Reshaping an antibody against a Pedobacter four-helix bundle

Our target is a four-helix bundle protein from an unclassified Pedobacter, possibly one domain of a longer chain. The site lies mainly on two neighbouring helices and the loop joining them.

Here is the target: MKGWQVSFKLSNEIDIIAKSFPRIELFSLANQIKKAADSVNLNIAEGCMGQSKAEFSRFLTYSVRSGLEVVSCLFMAFSRDYITETEFKRLYAEYEQLCKMISKLKNSL

And here is our starting antibody Fv: VH: QVQLQQSGPELVKPGVSVKISCKASGYTSIDARMYWVKQRPGQGLEWIGWIFPSTGYIKYNEKFKGKATLTADTSSSTASMQLSSLTSEDSAVYFCARRESEDSLYWGQGTSVTVSS VL: DIVLTQSPASLAVSLGQRATISCRASESLIWKGEQRLNWYQQKPGQPPKLLIYRASNLASGIPARFSGSGSRTDFTLTINPVEADDVATYYCQQYKKGPLTFGSGTKLEIK

In silico complex, binder last:
């Protein structure tokens, strides 16, 4: 599943970036963005193991919401100068694309 | 094409406060960082701080904590800086600047503050 | 604080020739693979204007006769060819870490 593979790759990138945040963010923004990024992947996986299309659709909805949370966290990190403009624009675009892919899958159910 | 219009010159007595405004026009970006810079006659440029209006995040130069207070109103596209407890050391030209992107930085015309004793 | 030392404090250059302005930082300006140094031009009675960002990238609307080079701690602004409109004071500025700091400036005059 391409959406799951992309979410896994992006989750690893977010983990690396969050480790670069200032120590004051360790239990706040850094933790929040890592948790949100991991949730995109985990919700896809959990939905795939479900017993029905309705359950799968529900987990894909959770996955999209987690992706939007990552985007919000990226914007906060950028505004605080924790990431470069290049990093922000690239990751923002990749998460937007990922959320569209997941939504398309959800709508096809 | 972004223009920043700062409020007019201030001539004030020591001990009072002054508020300098910086209104952006010609563009509606809410994710642009606003910088404030001080320039005294015969001196270089000194960074006061920045504010990111859409998130409300503020970073101060420690030298200016307690002296300067940065605010922004996204509905009016106006950033403001209040300078408190003015002394002759605060007499300067103050600039606002808006970073639309890494390659585009727009400046206000400057606001002269003169503190006479 | 990161100290930026500019040299020379002033220079006079003939029209059509090359002007070279140096900026030395008290520590490396590399952050996440980027050289976090800007160059500004300021004419009397005007605000500064961004010329170069990330040490070597030309800002929007700036003519190609301006260029920046260098890395880590040693940076150069080059104006080639110098034109009459280039009479100004030039500042380097670092944004690697707070407080953001500026060099002391270099005045460019025409011989």
């Amino acid at each position: 599943m391409k959406g799951w593979q992309v979410s896994f790759k992006l989750s690893n990138e977010i983990d690396i970036i969050a480790k670069s945040f200032p120590r004051i963010e360790l239990f706040s923004l850094a933790n929040q963005i890592k948790k949100a990024a991991d949730s995109v992947n985990l919700n896809i996986a959990e939905g795939c193991m479900g017993q029905s299309k309705a359950e799968f659709s529900r987990f894909l909805t959770y996955s999209v919401r987690s992706g939007l949370e990552v985007v919000s966290c990226l914007f906060m990190a950028f505004s605080r100068d924790y990431i470069t403009e290049t990093e922000f624009k690239r990751l923002y675009a990749e998460y937007e694309q990922l959320c569209k892919m997941i939504s398309k899958l959800k709508n096809s159910l | 094409q972004v223009q920043l219009q700062q409020s007019g010159p201030e001539l004030v007595k020591p001990g009072v406060s002054v508020k300098i405004s910086c209104k952006a026009s010609g563009y509606t970006s809410i994710d642009a960082r606003m910088y404030w810079v001080k320039q005294r006659p015969g001196q270089g440029l000194e960074w006061i701080g920045w504010i990111f209006p859409s998130t409300g995040y503020i970073k101060y130069n420690e030298k200016f904590k307690g002296k300067a207070t940065l605010t922004a109103d996204t509905s009016s596209s106006t950033a403001s800086m209040q300078l408190s407890s003015l002394t002759s050391e605060d007499s300067a030209v103050y600039f606002c600047a808006r970073r639309e992107s890494e390659d585009s930085l727009y400046w206000g015309q400057g606001t002269s503050v003169t503190v006479s004793s | 604080d990161i100290v930026l030392t500019q040299s020379p404090a002033s220079l006079a250059v003939s029209l059509g020739q090359r002007a070279t302005i140096s900026c030395r930082a008290s520590e490396s300006l590399i952050w996440k693979g980027e050289q976090r140094l800007n160059w500004y031009q300021q004419k009397p009675g005007q605000p500064p204007k961004l010329l170069i960002y990330r040490a070597s990238n030309l800002a929007s609307g700036i003519p190609a006769r301006f260029s920046g080079s260098g890395s880590r701690t040693d940076f150069t602004l080059t104006i080639n060819p110098v034109e009459a409109d280039d009479v100004a004071t030039y500042y380097c500025q670092q944004y690697k870490k707070g407080p953001l700091t500026f060099g002391s400036g270099t005045k460019l005059e025409i011989k």

Numbering is sequential along each chain. Binder residues are labelled heavy-chain or light-chain, and unlabelled ones are the target's. Initially, the heavy chain covers F75, F78 and S79 and reaches E85, while the light chain follows the loop from D81 to T84. Every structure and binding effect we discuss comes from computation, not measurement. Each step mutates the incumbent, the best design so far, and is judged against it.

Step 1. We begin with light-chain K32G. The lysine hydrogen-bonds to S20 and the Y82 backbone, touches T84 and forms a salt bridge with E87. The predicted interaction loses a great deal of strength, and no reliable pose emerges. Glycine can replace none of those side-chain contacts, so the lysine is probably an anchor.

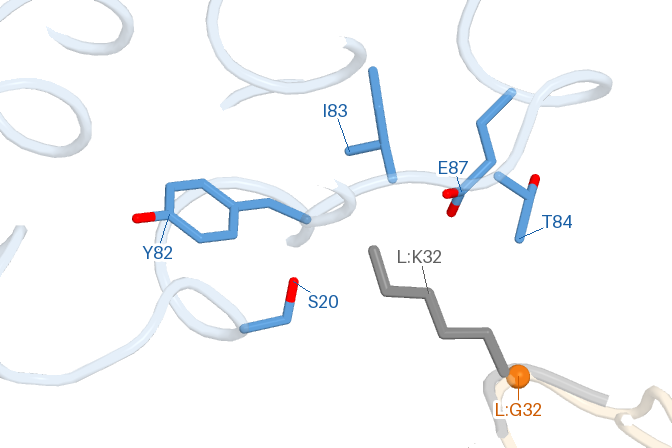
Light-chain K32G, overlaid on the earlier pose near S20, Y82 and E87, with the old side chain gray, the new orange and target residues blue. These views use one predicted model apiece and draw its polar contacts as dashes; the text goes by what most predictions agree on, which may be fewer bonds.

Step 2. Next come heavy-chain T55R and light-chain E34R. The threonine rests on F75 and S79, hydrogen-bonding to the latter, and the glutamate touches T84. With both installed, we expect a far inferior binder. The complex cannot be modelled confidently. Arginine may crowd the threonine's snug spot, but either mutation could be responsible.

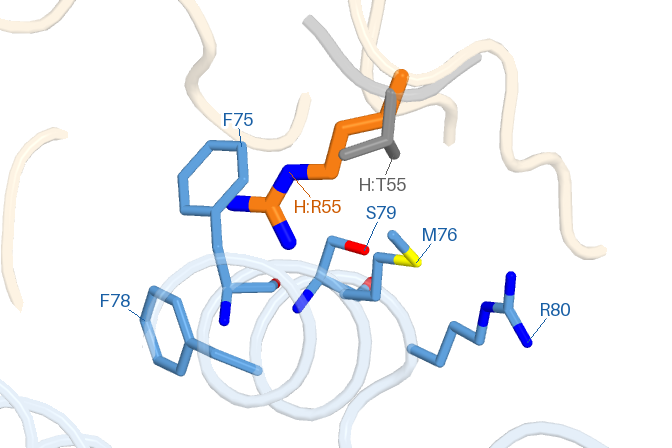
Heavy-chain T55R, overlaid on the earlier pose near F75 and S79.

Step 3. Consider heavy-chain F52D/Y57I. The phenylalanine lies against F75, F78 and S79, and the tyrosine against S79 and R80. The computed call: far worse, with no trustworthy pose. Pressing a carboxylate against two aromatic rings is plausibly costly, though the pair prevents us from assigning blame.

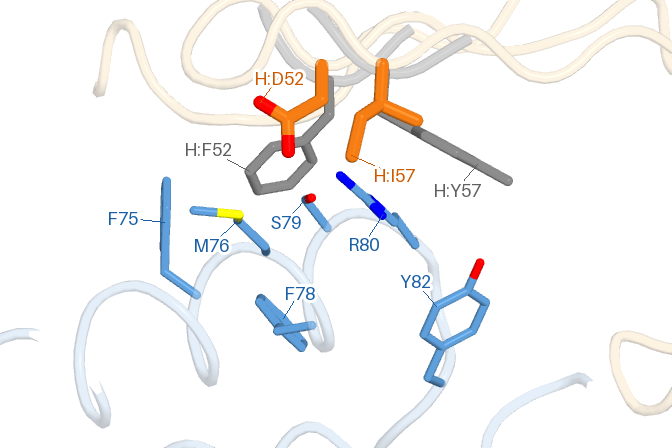
Heavy-chain F52D/Y57I, overlaid on the earlier pose near F75, F78, S79 and R80.

Step 4. Heavy-chain Y57W changes that same tyrosine, beside S79 and R80, on its own. Predicted affinity comes out far behind the incumbent's. We get no dependable structure to inspect, but the larger indole may not fit here.

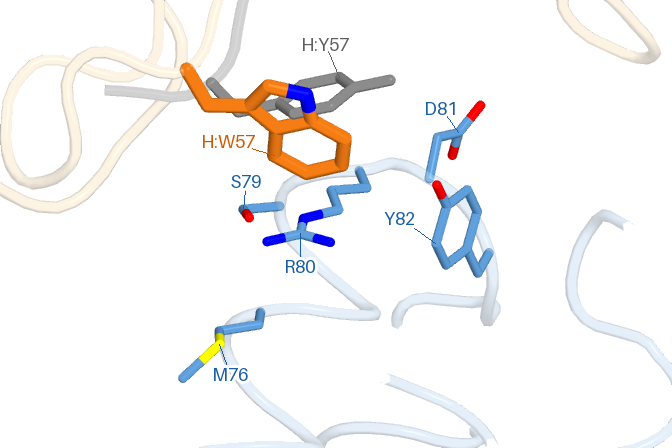
Heavy-chain Y57W, overlaid on the earlier pose near S79 and R80.

Step 5. Heavy-chain E102Y replaces a glutamate that hydrogen-bonds to E85 through its backbone, while bringing two negative charges together. Here is the call: modelled binding is essentially flat. Tyrosine keeps that bond, removes the repulsion and adds a bond to the E85 backbone. These contacts don't explain the lack of gain, and the incumbent stays.

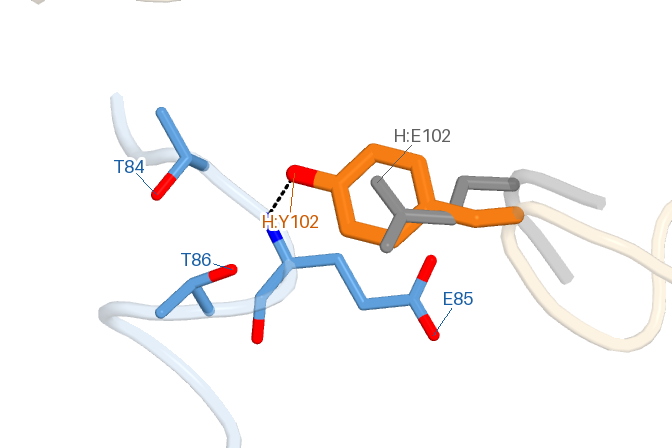
Heavy-chain E102Y beside T84, E85 and T86.

Step 6. Next door, heavy-chain S101R lengthens a serine that only grazes E85. The predicted interaction keeps about the incumbent's strength. Arginine brushes E85 and K89 without forming a salt bridge, so this position seems peripheral. We keep the serine.

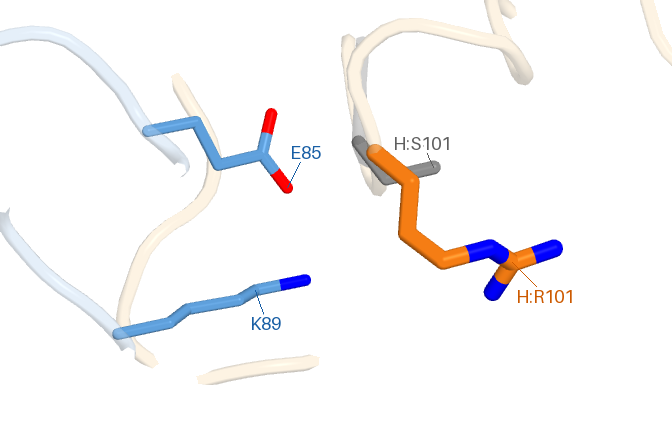
Heavy-chain S101R beside E85 and K89.

Step 7. Heavy-chain S54R changes a serine resting against F75. With arginine installed, we expect a superior binder. Its partner is still F75. A long, cationic side chain may cover an aromatic ring better, although the contacts alone don't show why. This becomes the incumbent.

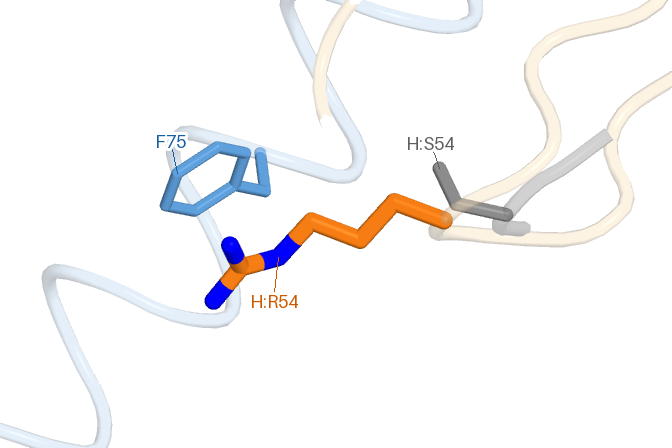
Heavy-chain S54R beside F75.

Step 8. Now take heavy-chain R33F, where the arginine hydrogen-bonds to the F78 backbone. The computed call: better. The pose shifts, and the new ring nestles among F75, F78, E85 and F88. Heavy-chain D31 moves from F75 to hydrogen-bond with Y92, heavy-chain Y35 gains a bond to E85, and heavy-chain F52 leaves F78 and S79. This largely aromatic patch probably suits a ring better than a charge. We carry the mutation forward, with its new pose.

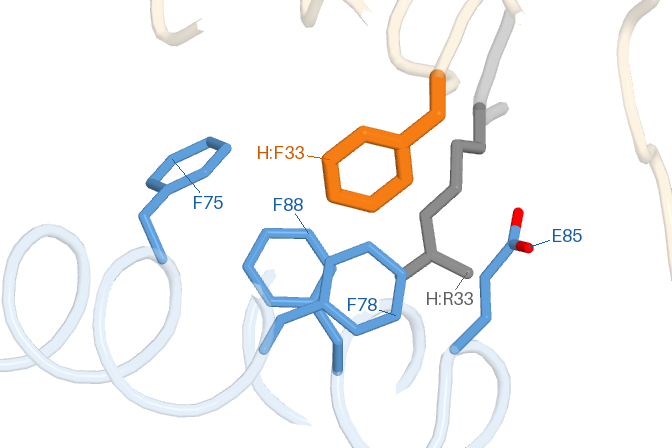
Heavy-chain R33F among F75, F78, E85 and F88, with the old binder overlaid on the new pose.

Step 9. We pair heavy-chain R54F with light-chain K97Y. The arginine now hydrogen-bonds to Y92, and the lysine lies against D81. Predicted affinity comes out far behind. Both rings make only glancing contact with those partners, and a new salt bridge from heavy-chain K59 to D81 doesn't rescue the design. Losing the hydrogen bond, or a positive charge beside D81, could each matter.

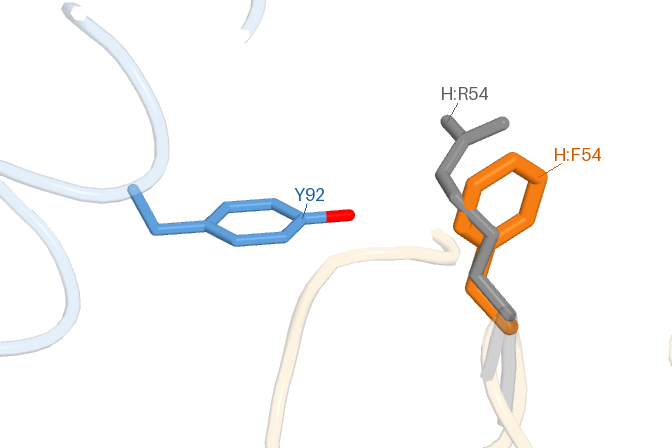
Heavy-chain R54F beside Y92.

Step 10. Heavy-chain Y57I returns, with light-chain K96H. In this pose the tyrosine hydrogen-bonds to S72 and touches F75, while the lysine skims D81. Here is the call: modelled binding is about level. Isoleucine keeps F75 but loses S72, and histidine still skims D81. Heavy-chain K59 picks up S79, while light-chain K32 loses its Y82 bond. The tyrosine seems dispensable in this setting, but the incumbent stays.

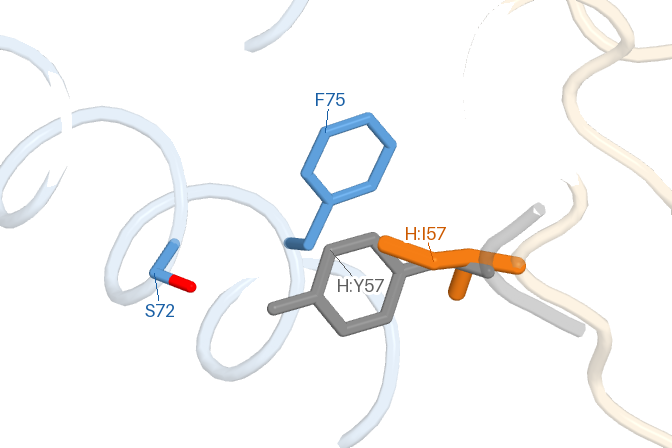
Heavy-chain Y57I beside S72 and F75.

Step 11. Consider heavy-chain D31E/F52L. The aspartate touches and hydrogen-bonds to Y92, and the phenylalanine now contacts F75, F88 and Y92. The predicted interaction weakens sharply, leaving no convincing pose. Leucine may fill that aromatic cluster poorly, or glutamate may overreach its partner; we cannot separate the two.

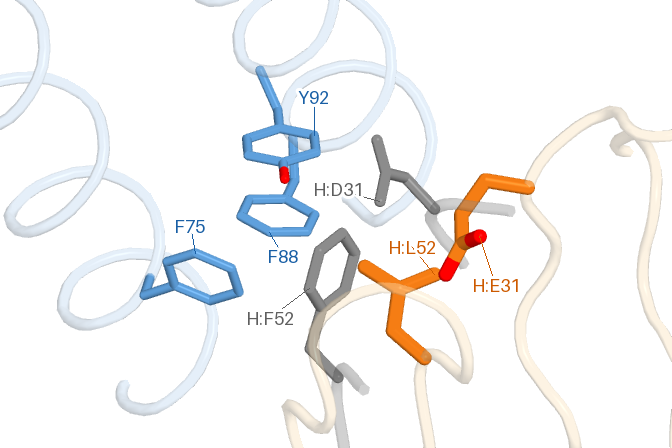
Heavy-chain D31E/F52L beside F75, F88 and Y92.

Step 12. Heavy-chain D31Y changes only that aspartate on Y92. With it installed, we expect an inferior binder. Tyrosine touches Y92 and A93 and hydrogen-bonds to E96, which also gains a salt bridge from heavy-chain R54. But the aspartate's Y92 bond disappears, heavy-chain F33 trades F75 for K89, and heavy-chain E100 loses its backbone bond to K89. Extra bulk at the edge apparently disturbs the centre.

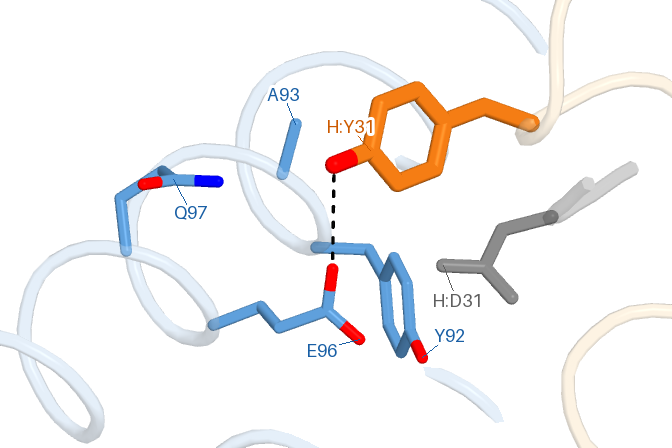
Heavy-chain D31Y beside Y92, A93 and E96.

Step 13. Next is heavy-chain F33L/E102S. The ring contacts F75, F78, E85 and F88, whereas the glutamate now just brushes T86. The computed call: far worse, and the binder's placement is uncertain. Given how little the glutamate touches, losing the ring is the likelier cause, though it isn't isolated.

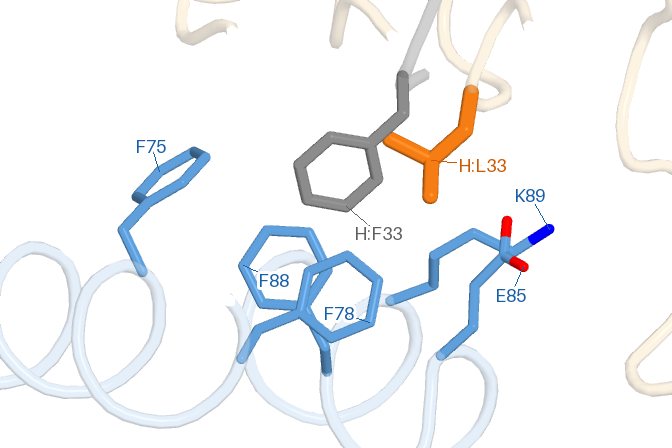
Heavy-chain F33L among F75, F78, E85 and F88.

Step 14. We turn to light-chain K97R/G98T. The lysine rests against D81, and the glycine hydrogen-bonds to it through the backbone. Predicted affinity comes out ahead. Arginine maintains the contact, while threonine keeps the backbone bond and adds packing and a side-chain bond to D81. Heavy-chain K59 also reaches S79. A hydroxyl suits a carboxylate, though either mutation may contribute. Both join the incumbent.

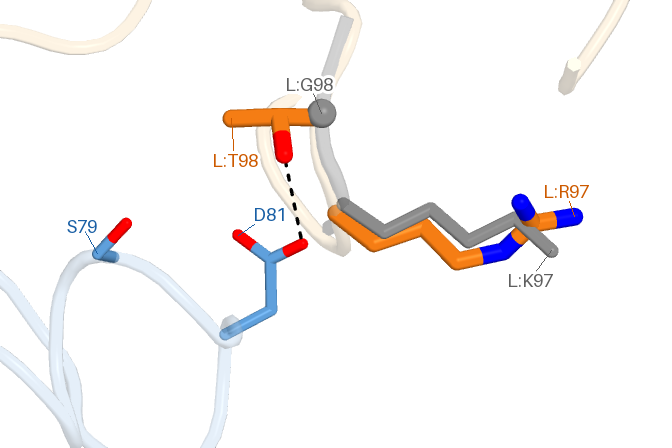
Light-chain K97R/G98T beside S79 and D81.

Step 15. Heavy-chain F33I alone replaces the ring among F75, F78, E85 and F88. Here is the call: modelled binding is down. Isoleucine retains the other partners but loses F75, suggesting that this patch needs a ring's reach as well as hydrophobicity. Phenylalanine stays.

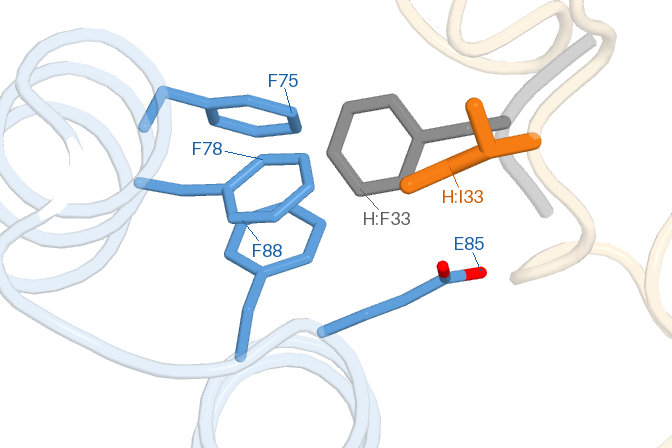
Heavy-chain F33I among F75, F78, E85 and F88.

Our best design therefore comes from step 14, carrying heavy-chain R33F/S54R and light-chain K97R/G98T. It has a confidently modelled interface and is predicted to bind far better than the start.

Its sequence is: VH: QVQLQQSGPELVKPGVSVKISCKASGYTSIDAFMYWVKQRPGQGLEWIGWIFPRTGYIKYNEKFKGKATLTADTSSSTASMQLSSLTSEDSAVYFCARRESEDSLYWGQGTSVTVSS VL: DIVLTQSPASLAVSLGQRATISCRASESLIWKGEQRLNWYQQKPGQPPKLLIYRASNLASGIPARFSGSGSRTDFTLTINPVEADDVATYYCQQYKRTPLTFGSGTKLEIK

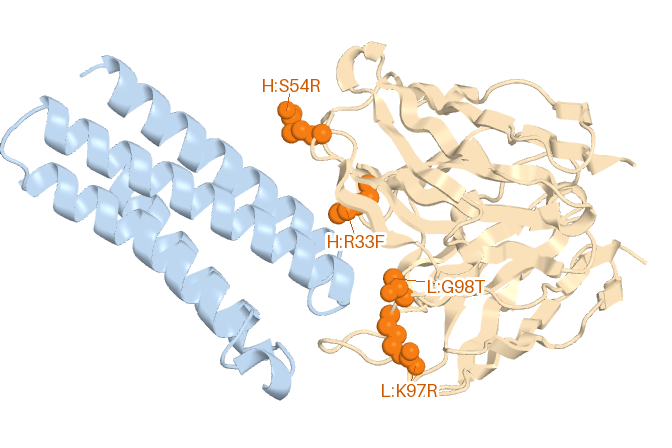
The final complex, with the target pale blue, the binder pale orange and side chains that differ from the start as orange spheres.

So what does this target want? The predictions favor aromatic coverage of F75, F78, F88 and Y92, with phenylalanine at heavy-chain 33 and, less certainly, 52. Beside Y92, they favor a compact aspartate at heavy-chain 31 and a hydrogen-bonding arginine at 54.

Around that core, they favor polar partners for the target's acids. Light-chain K32 pairs with E87, and heavy-chain Y35 and R99 meet E85. D81 is held by heavy-chain K59 and light-chain R97 and T98, while light-chain W31 covers the loop.

They argue against stripping light-chain K32, swapping the heavy-chain 33 ring for an aliphatic side chain, or adding bulk at heavy-chain 31 or, in the original pose, 57. And, as step 12 shows, new contacts at the rim need not make up for a disturbed centre.